# Fitting a nanobody to an XRE family regulator

A valine at the start of a helix is the landmark of this site on an XRE family transcriptional regulator from Actinomycetes. The starting nanobody approaches it from two sides, with CDR2 and CDR3.

Target sequence: MTNHPAVEQVASEVRAAMARKRKTANDLASVLKMSPHTAGSRLNAKVPFNVVEIDVIARWLDVDPATLLPSMQALAPSSPAGAA

Starting nanobody: QVQLVESGGGSVQAGGSLRLSCAASGTTFSTYVLGWFRQAPGKEREGVAALLLLLGLTYYADSVKGRFTVSLDNAKNTVYLQMNSLKPEDTALYYCAARDPNTSVAFTEEFIDYWGQGTQVTVSA

Predicted structure:
Amino acid sequence: MTNHPAVEQVASEVRAAMARKRKTANDLASVLKMSPHTAGSRLNAKVPFNVVEIDVIARWLDVDPATLLPSMQALAPSSPAGAA
Amino acid sequence: QVQLVESGGGSVQAGGSLRLSCAASGTTFSTYVLGWFRQAPGKEREGVAALLLLLGLTYYADSVKGRFTVSLDNAKNTVYLQMNSLKPEDTALYYCAARDPNTSVAFTEEFIDYWGQGTQVTVSA
């Protein structure tokens, strides 16, 4: 099963932020009030996180939500790749 | 259900300004991912700006950063795109776009749930 790149990018940032704060998939399931299976589907980019879930996660991990959303694929990023 | 109607397009000389409006009906915008796309003739449609109100975030394409501002008037349920210091390369058909908050935070063309009909912006040298 091929995951959508934009969904994978968000999930990867969430996994990285959780790892830095030593949080597990079971911790995520608890904070989002979902089963470990359901939380795992989001972490593996099989189901996208929604806006409300990202808001909860950012507050839970005490991070700026912008760090979890590094790219909106429809928008050109401000990175050197877009520079003339 | 949800309808998006753009207005405010037109012709302007380079260096000029325009403000596009996108009036929404059928829902309130407070949790949606909202934004603007544009398509120049012979080119792919590209994202211009996005607004994620719940998260307090805005995103801009590099080519418009510092010149364009996206905003929302909750009382009028209307999203605006203020375009300043316009250039000929900004000439395009501009589309308002909205994404249901329950599907994804990603604001890419294939995840957009609702599109407006588009409003033409023409910037002459």

All structures here are computer models, and the effects on binding are predicted from them, not measured. Numbering is sequential along each chain and follows no antibody scheme. Each trial makes changes to the best nanobody so far, the incumbent, which stays unless a variant ranks better.

## V33N+L52A

Q: How does V33N+L52A compare with the starting design?

A: It ranks worse. V33 in CDR1 and L52 in CDR2 only graze target V51 and L69, respectively, yet the variant has no reliable pose. These nonpolar side chains may support the binding loops.

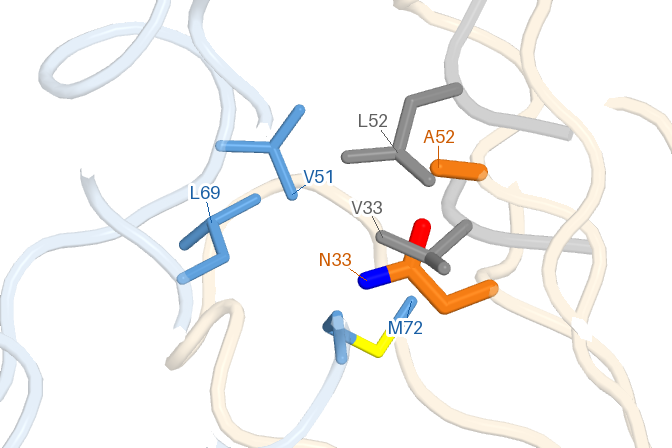
V33N+L52A near target V51, L69 and M72, with old side chains gray, new ones orange and target residues blue. Throughout, dashed lines are the polar contacts of just the one model drawn; a bond that most other predictions lack is treated as absent in the text.

## L54Y+F107L

Q: What does L54Y+F107L do?

A: The ranking is about the same. In CDR2, tyrosine covers target V51, V52 and D55 as leucine does. In CDR3, L107 lacks the backbone hydrogen bond from F107 to target A74 and only brushes nearby residues.

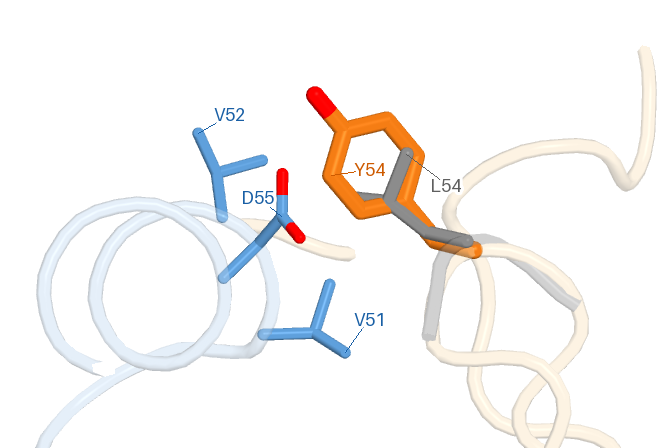
L54Y beside target V51, V52 and D55.

## S104L+E110D

Q: How does S104L+E110D fare?

A: Predicted binding is essentially unchanged. As the pose shifts, CDR3 residue 104 trades target P48 for a backbone bond to F49 and packing on N50, V51 and I54. The shorter D110 loses target H4, so gains and losses may cancel.

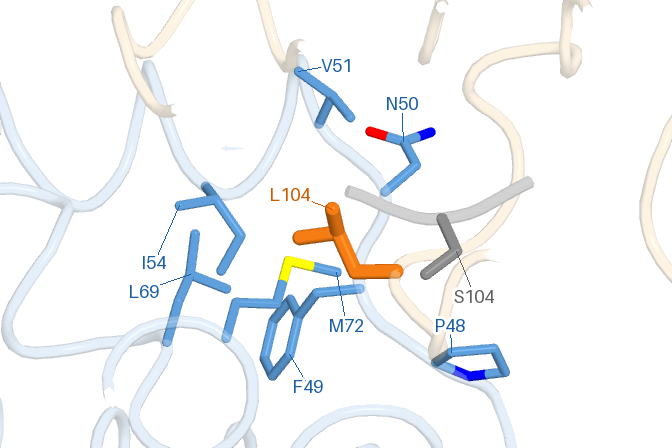
S104L with target P48, F49, N50, V51, I54, L69 and M72.

## T103F+A106F

Q: What follows from T103F+A106F?

A: It ranks level with the incumbent. In CDR3, F103 stays peripheral, like the threonine. F106 packs on target A6, V7 and V10, where alanine only skims A6, but binder V105 loses V10, perhaps offsetting the gain.

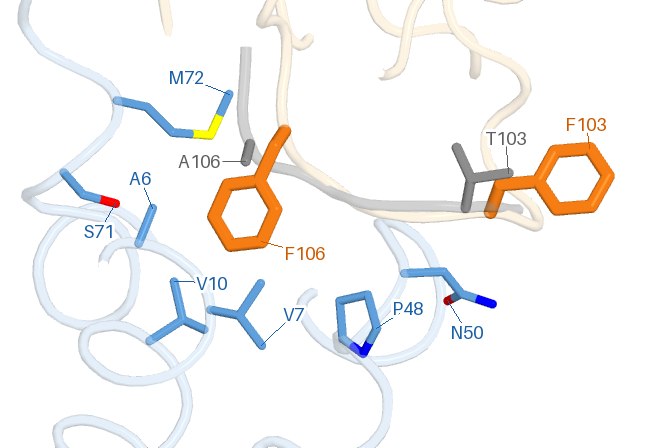
T103F+A106F near target A6, V7, V10, P48, N50, S71 and M72.

## R99Q+A106L

Q: How does R99Q+A106L affect the complex?

A: It is predicted to stabilize the complex greatly and becomes the incumbent. L106 reaches beyond target A6 to V7, P70 and L75, a nonpolar patch suited to leucine. Binder F111 gains target P48, although binder Y59 and E110 lose their hydrogen bonds. Neither residue at CDR3 position 99 holds a steady contact, so L106 is the likelier cause, but removing the arginine's charge could contribute.

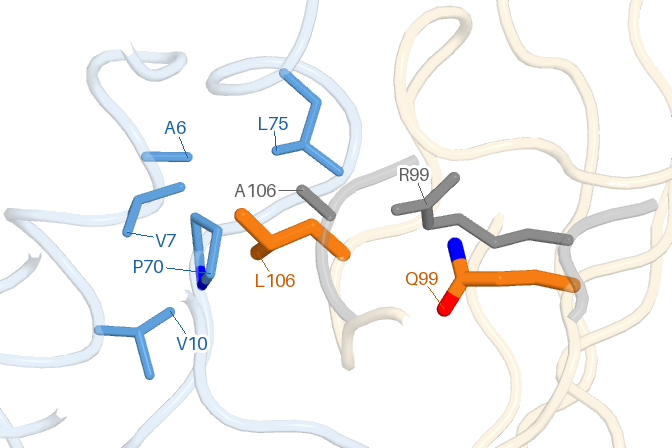
R99Q+A106L with target A6, V7, V10, P70 and L75.

## L54H+P101I

Q: Where does L54H+P101I rank?

A: About even with the incumbent. H54 keeps target V51 but gives up V52 and D55. In CDR3, I101 retains proline's backbone bond to target V51 and adds packing on V51 and V52, possibly compensating.

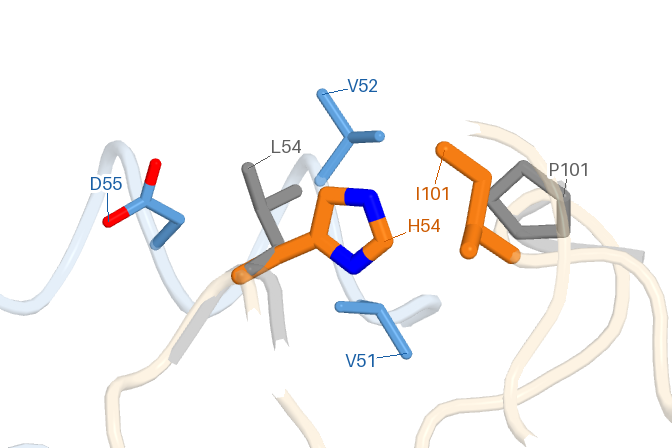
L54H+P101I beside target V51, V52 and D55.

## V33I+T103S

Q: What is the effect of V33I+T103S?

A: Predicted binding holds steady. Both changes are conservative: residue 33 still grazes target V51, and residue 103 still grazes N50. Binder V105, T108 and F111 lose some packing at no evident cost.

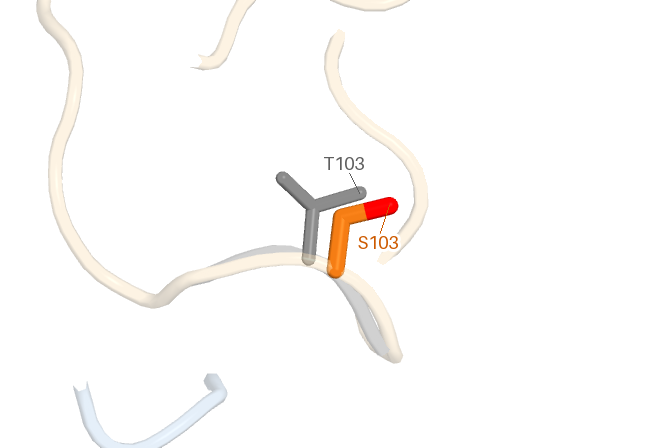
T103S, with no target residue close enough to be drawn.

## L57G+E110A

Q: How does L57G+E110A fare?

A: It ranks far worse, and no dependable pose emerges. Glycine removes the CDR2 leucine that covers target P65 and A66, while alanine removes the glutamate resting on H4. Since losing H4 is tolerated in S104L+E110D, the missing leucine is the stronger suspect.

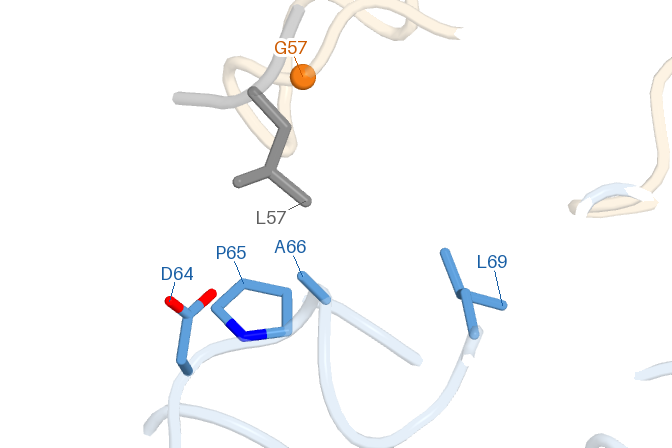
L57G near target D64, P65, A66 and L69.

## P101M+V105M

Q: What does P101M+V105M do?

A: The variant is predicted to bind worse. The pose shifts, and M101 packs on target V51 and M72 without proline's backbone bond to V51. In CDR3, M105 loses valine's backbone bond to target F49 and its packing on V10 and I54. New packing elsewhere apparently cannot replace these anchors.

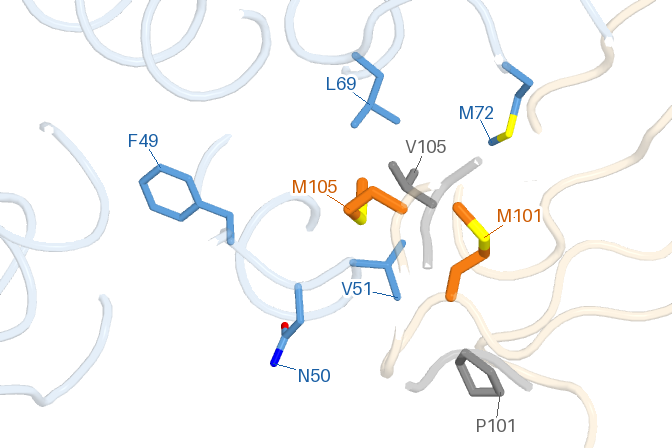
P101M+V105M near target F49, N50, V51, L69 and M72, with the old binder laid onto the new pose.

## L55I+V105P

Q: How does L55I+V105P affect the complex?

A: A large destabilization is predicted. In CDR2, I55 keeps target D55 and P65 but loses V51 and I54, perhaps because it branches closer to the backbone. P105, which has no amide hydrogen to donate, loses the bond to target F49 along with packing on V10 and I54. Either change could be responsible.

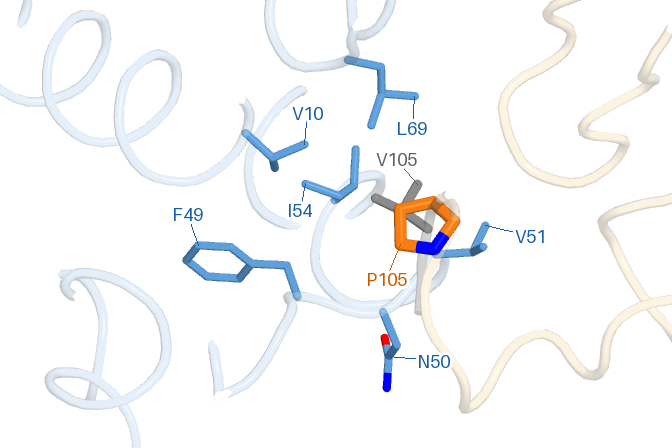
V105P with target V10, F49, N50, V51, I54 and L69.

## Q99S+P101G+T103G

Q: What follows from Q99S+P101G+T103G?

A: The ranking hardly moves. Residue 99 still has no steady contact, 103 stays marginal, and G101 preserves the backbone bond to target V51. This stretch of CDR3 seems to rely mainly on its backbone.

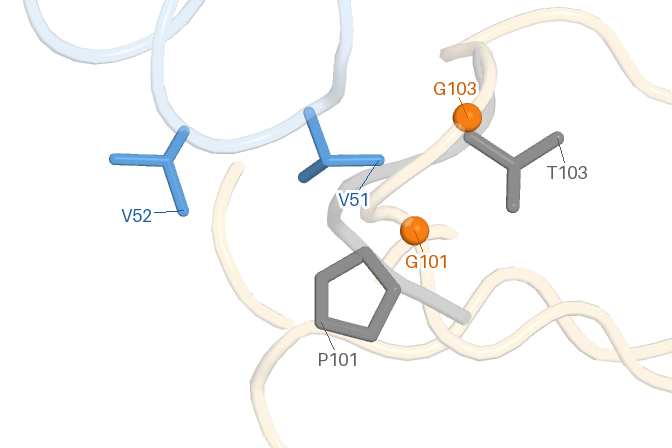
P101G+T103G beside target V51 and V52.

## A50I+Y59M

Q: Where does A50I+Y59M rank?

A: It ranks better and takes over as incumbent. In CDR2, I50 packs on target M72, which alanine only brushes, and M59 adds S71 and L75 to tyrosine's contact with M72. Both plausibly help enclose that nonpolar methionine. Binder framework residues F37, Q39 and E44 also meet the target's tail, while S104 and V105 lose some packing.

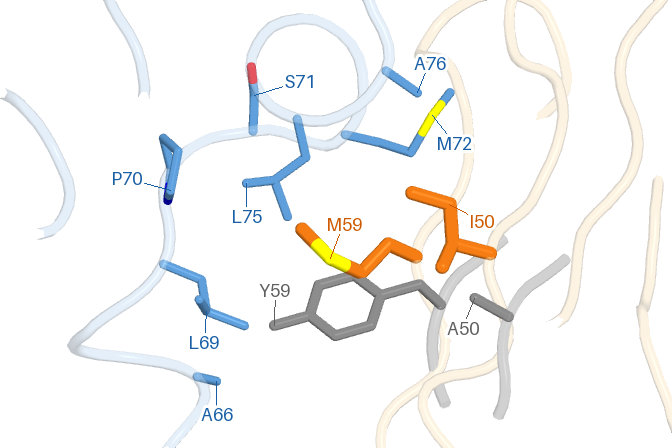
A50I+Y59M with target A66, L69, P70, S71, M72, L75 and A76.

## L55R+E110Y

Q: What is the effect of L55R+E110Y?

A: Predicted binding is far worse, with no reliable pose. E110 has no steady contact to lose in this incumbent, which points toward L55R. Arginine brings a charge into leucine's largely nonpolar seat among target V51, I54 and P65, and nearby target D55 apparently offers no rescue.

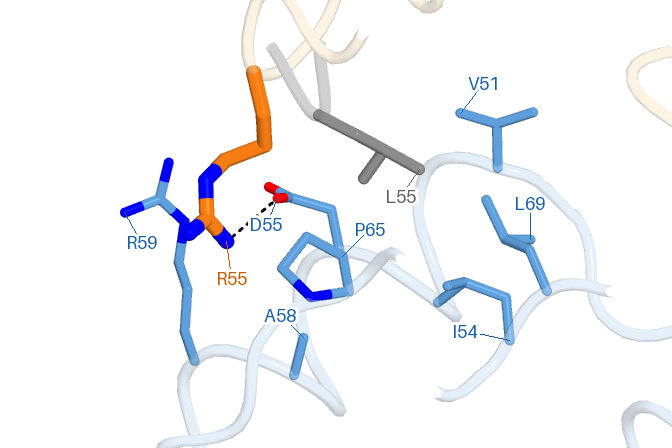
L55R near target V51, I54, D55, A58, R59, P65 and L69.

## I50W+F107L

Q: How does I50W+F107L fare?

A: It ranks far below the incumbent. W50 still packs on target M72. L107 packs on target L75 but loses phenylalanine's backbone bond there and its contact with A76, and binder F37, Q39 and R45 lose hold of the tail. Tryptophan may be too bulky, or F107L, tolerated earlier, may matter more with the tail engaged.

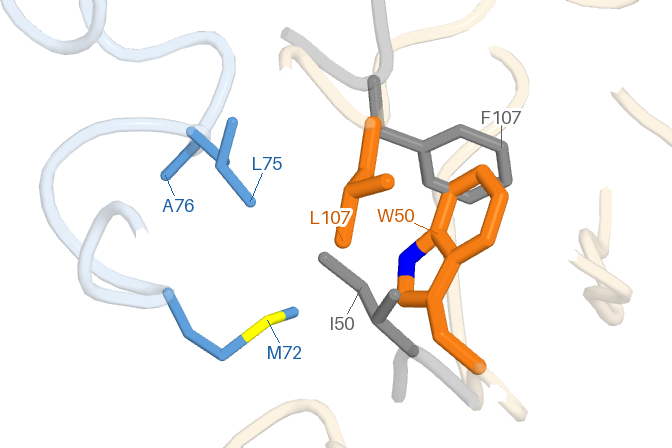
I50W+F107L beside target M72, L75 and A76.

## F29L+P101Q+E109L

Q: What does F29L+P101Q+E109L do?

A: It is predicted to bind better, making it the new incumbent. CDR1 residue 29 has no steady contact before or after. Q101 keeps proline's packing on target V51 and V52 and the backbone bond to V51, but drops the one to V52. In CDR3, L109 swaps a hydrogen bond to target S79 for packing on A83, and binder E110 regains its bond to H4. These exchanges do not single out a cause.

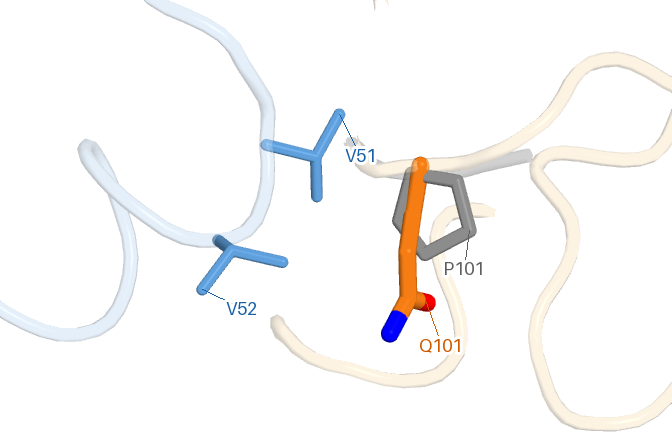
P101Q beside target V51 and V52.

## I50M+L52A+L106S

Q: How does I50M+L52A+L106S affect the complex?

A: It is predicted to destabilize the complex severely, and the pose shifts. M50 loosens on target M72, A52 loses leucine's light touch on V51 and L69, and small, polar S106 gives up packing on H4, V7 and L75. Lost nonpolar contact probably explains the drop, though each change's share is unknown.

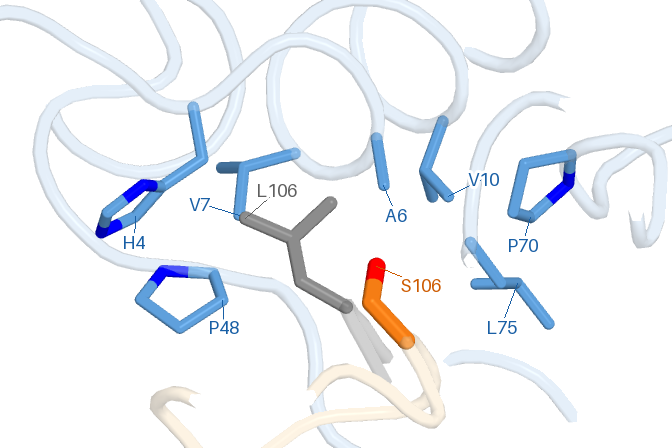
L106S with target H4, A6, V7, V10, P48, P70 and L75.

## L52F+T103P

Q: Where does L52F+T103P rank?

A: It ranks worse. F52 packs on target V51, L69 and L75, going beyond leucine's glancing contact, and P103 moves from the edge of N50 to bond with the V51 backbone. However, binder Q101 loses its backbone bond and packing, suggesting that the new contacts displace better ones.

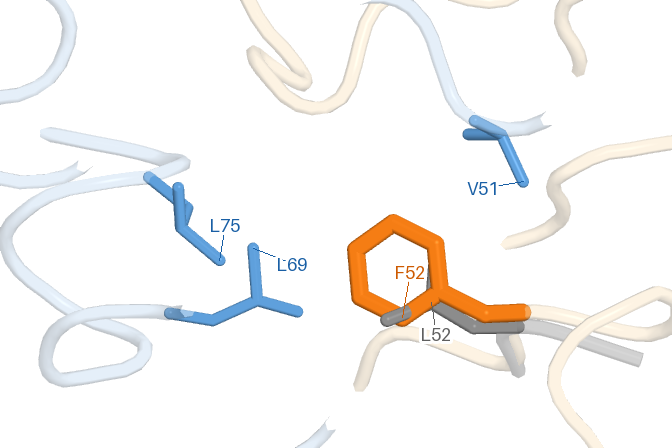
L52F with target V51, L69 and L75.

## The final design

The best design carries R99Q+A106L, A50I+Y59M and F29L+P101Q+E109L. It ranks far better than the start, and its interface is predicted with confidence.

Final nanobody: QVQLVESGGGSVQAGGSLRLSCAASGTTLSTYVLGWFRQAPGKEREGVAILLLLLGLTMYADSVKGRFTVSLDNAKNTVYLQMNSLKPEDTALYYCAAQDQNTSVLFTLEFIDYWGQGTQVTVSA

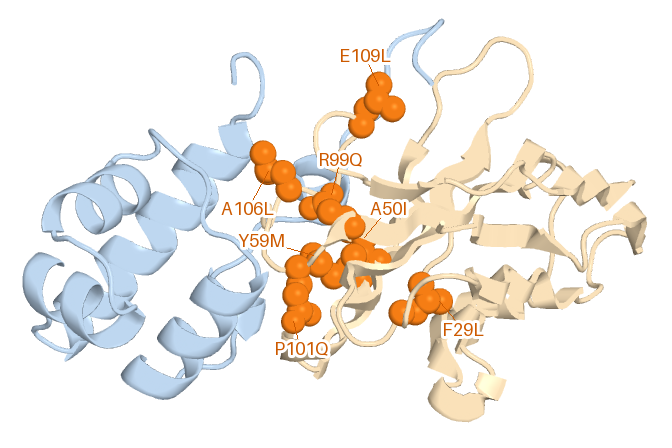
The final complex, with the target pale blue, the binder pale orange and side chains that differ from the start as orange spheres.

## What this target wants

The predictions favor medium-sized nonpolar side chains on three patches. Binder L55 and L57 cover the surface from target V51 and I54 to P65 and A66, flanked by the more tolerant position 54. Binder I50 and M59 enclose target M72, and binder L106 bridges target V7 and L75.

They also favor backbone hydrogen bonds from binder 101 to target V51, V105 to F49, and F107 to L75. Position 101 accepts varied side chains in designs that keep its bond. The framework adds contacts along the target's tail.

Because changes come in groups, the warnings are inferences. The models argue against arginine or isoleucine at binder position 55, glycine at 57, methionine or proline at 105, serine at 106, tryptophan at 50, and either shrinking or enlarging L52. Extra contacts appear to help only when the existing anchors survive.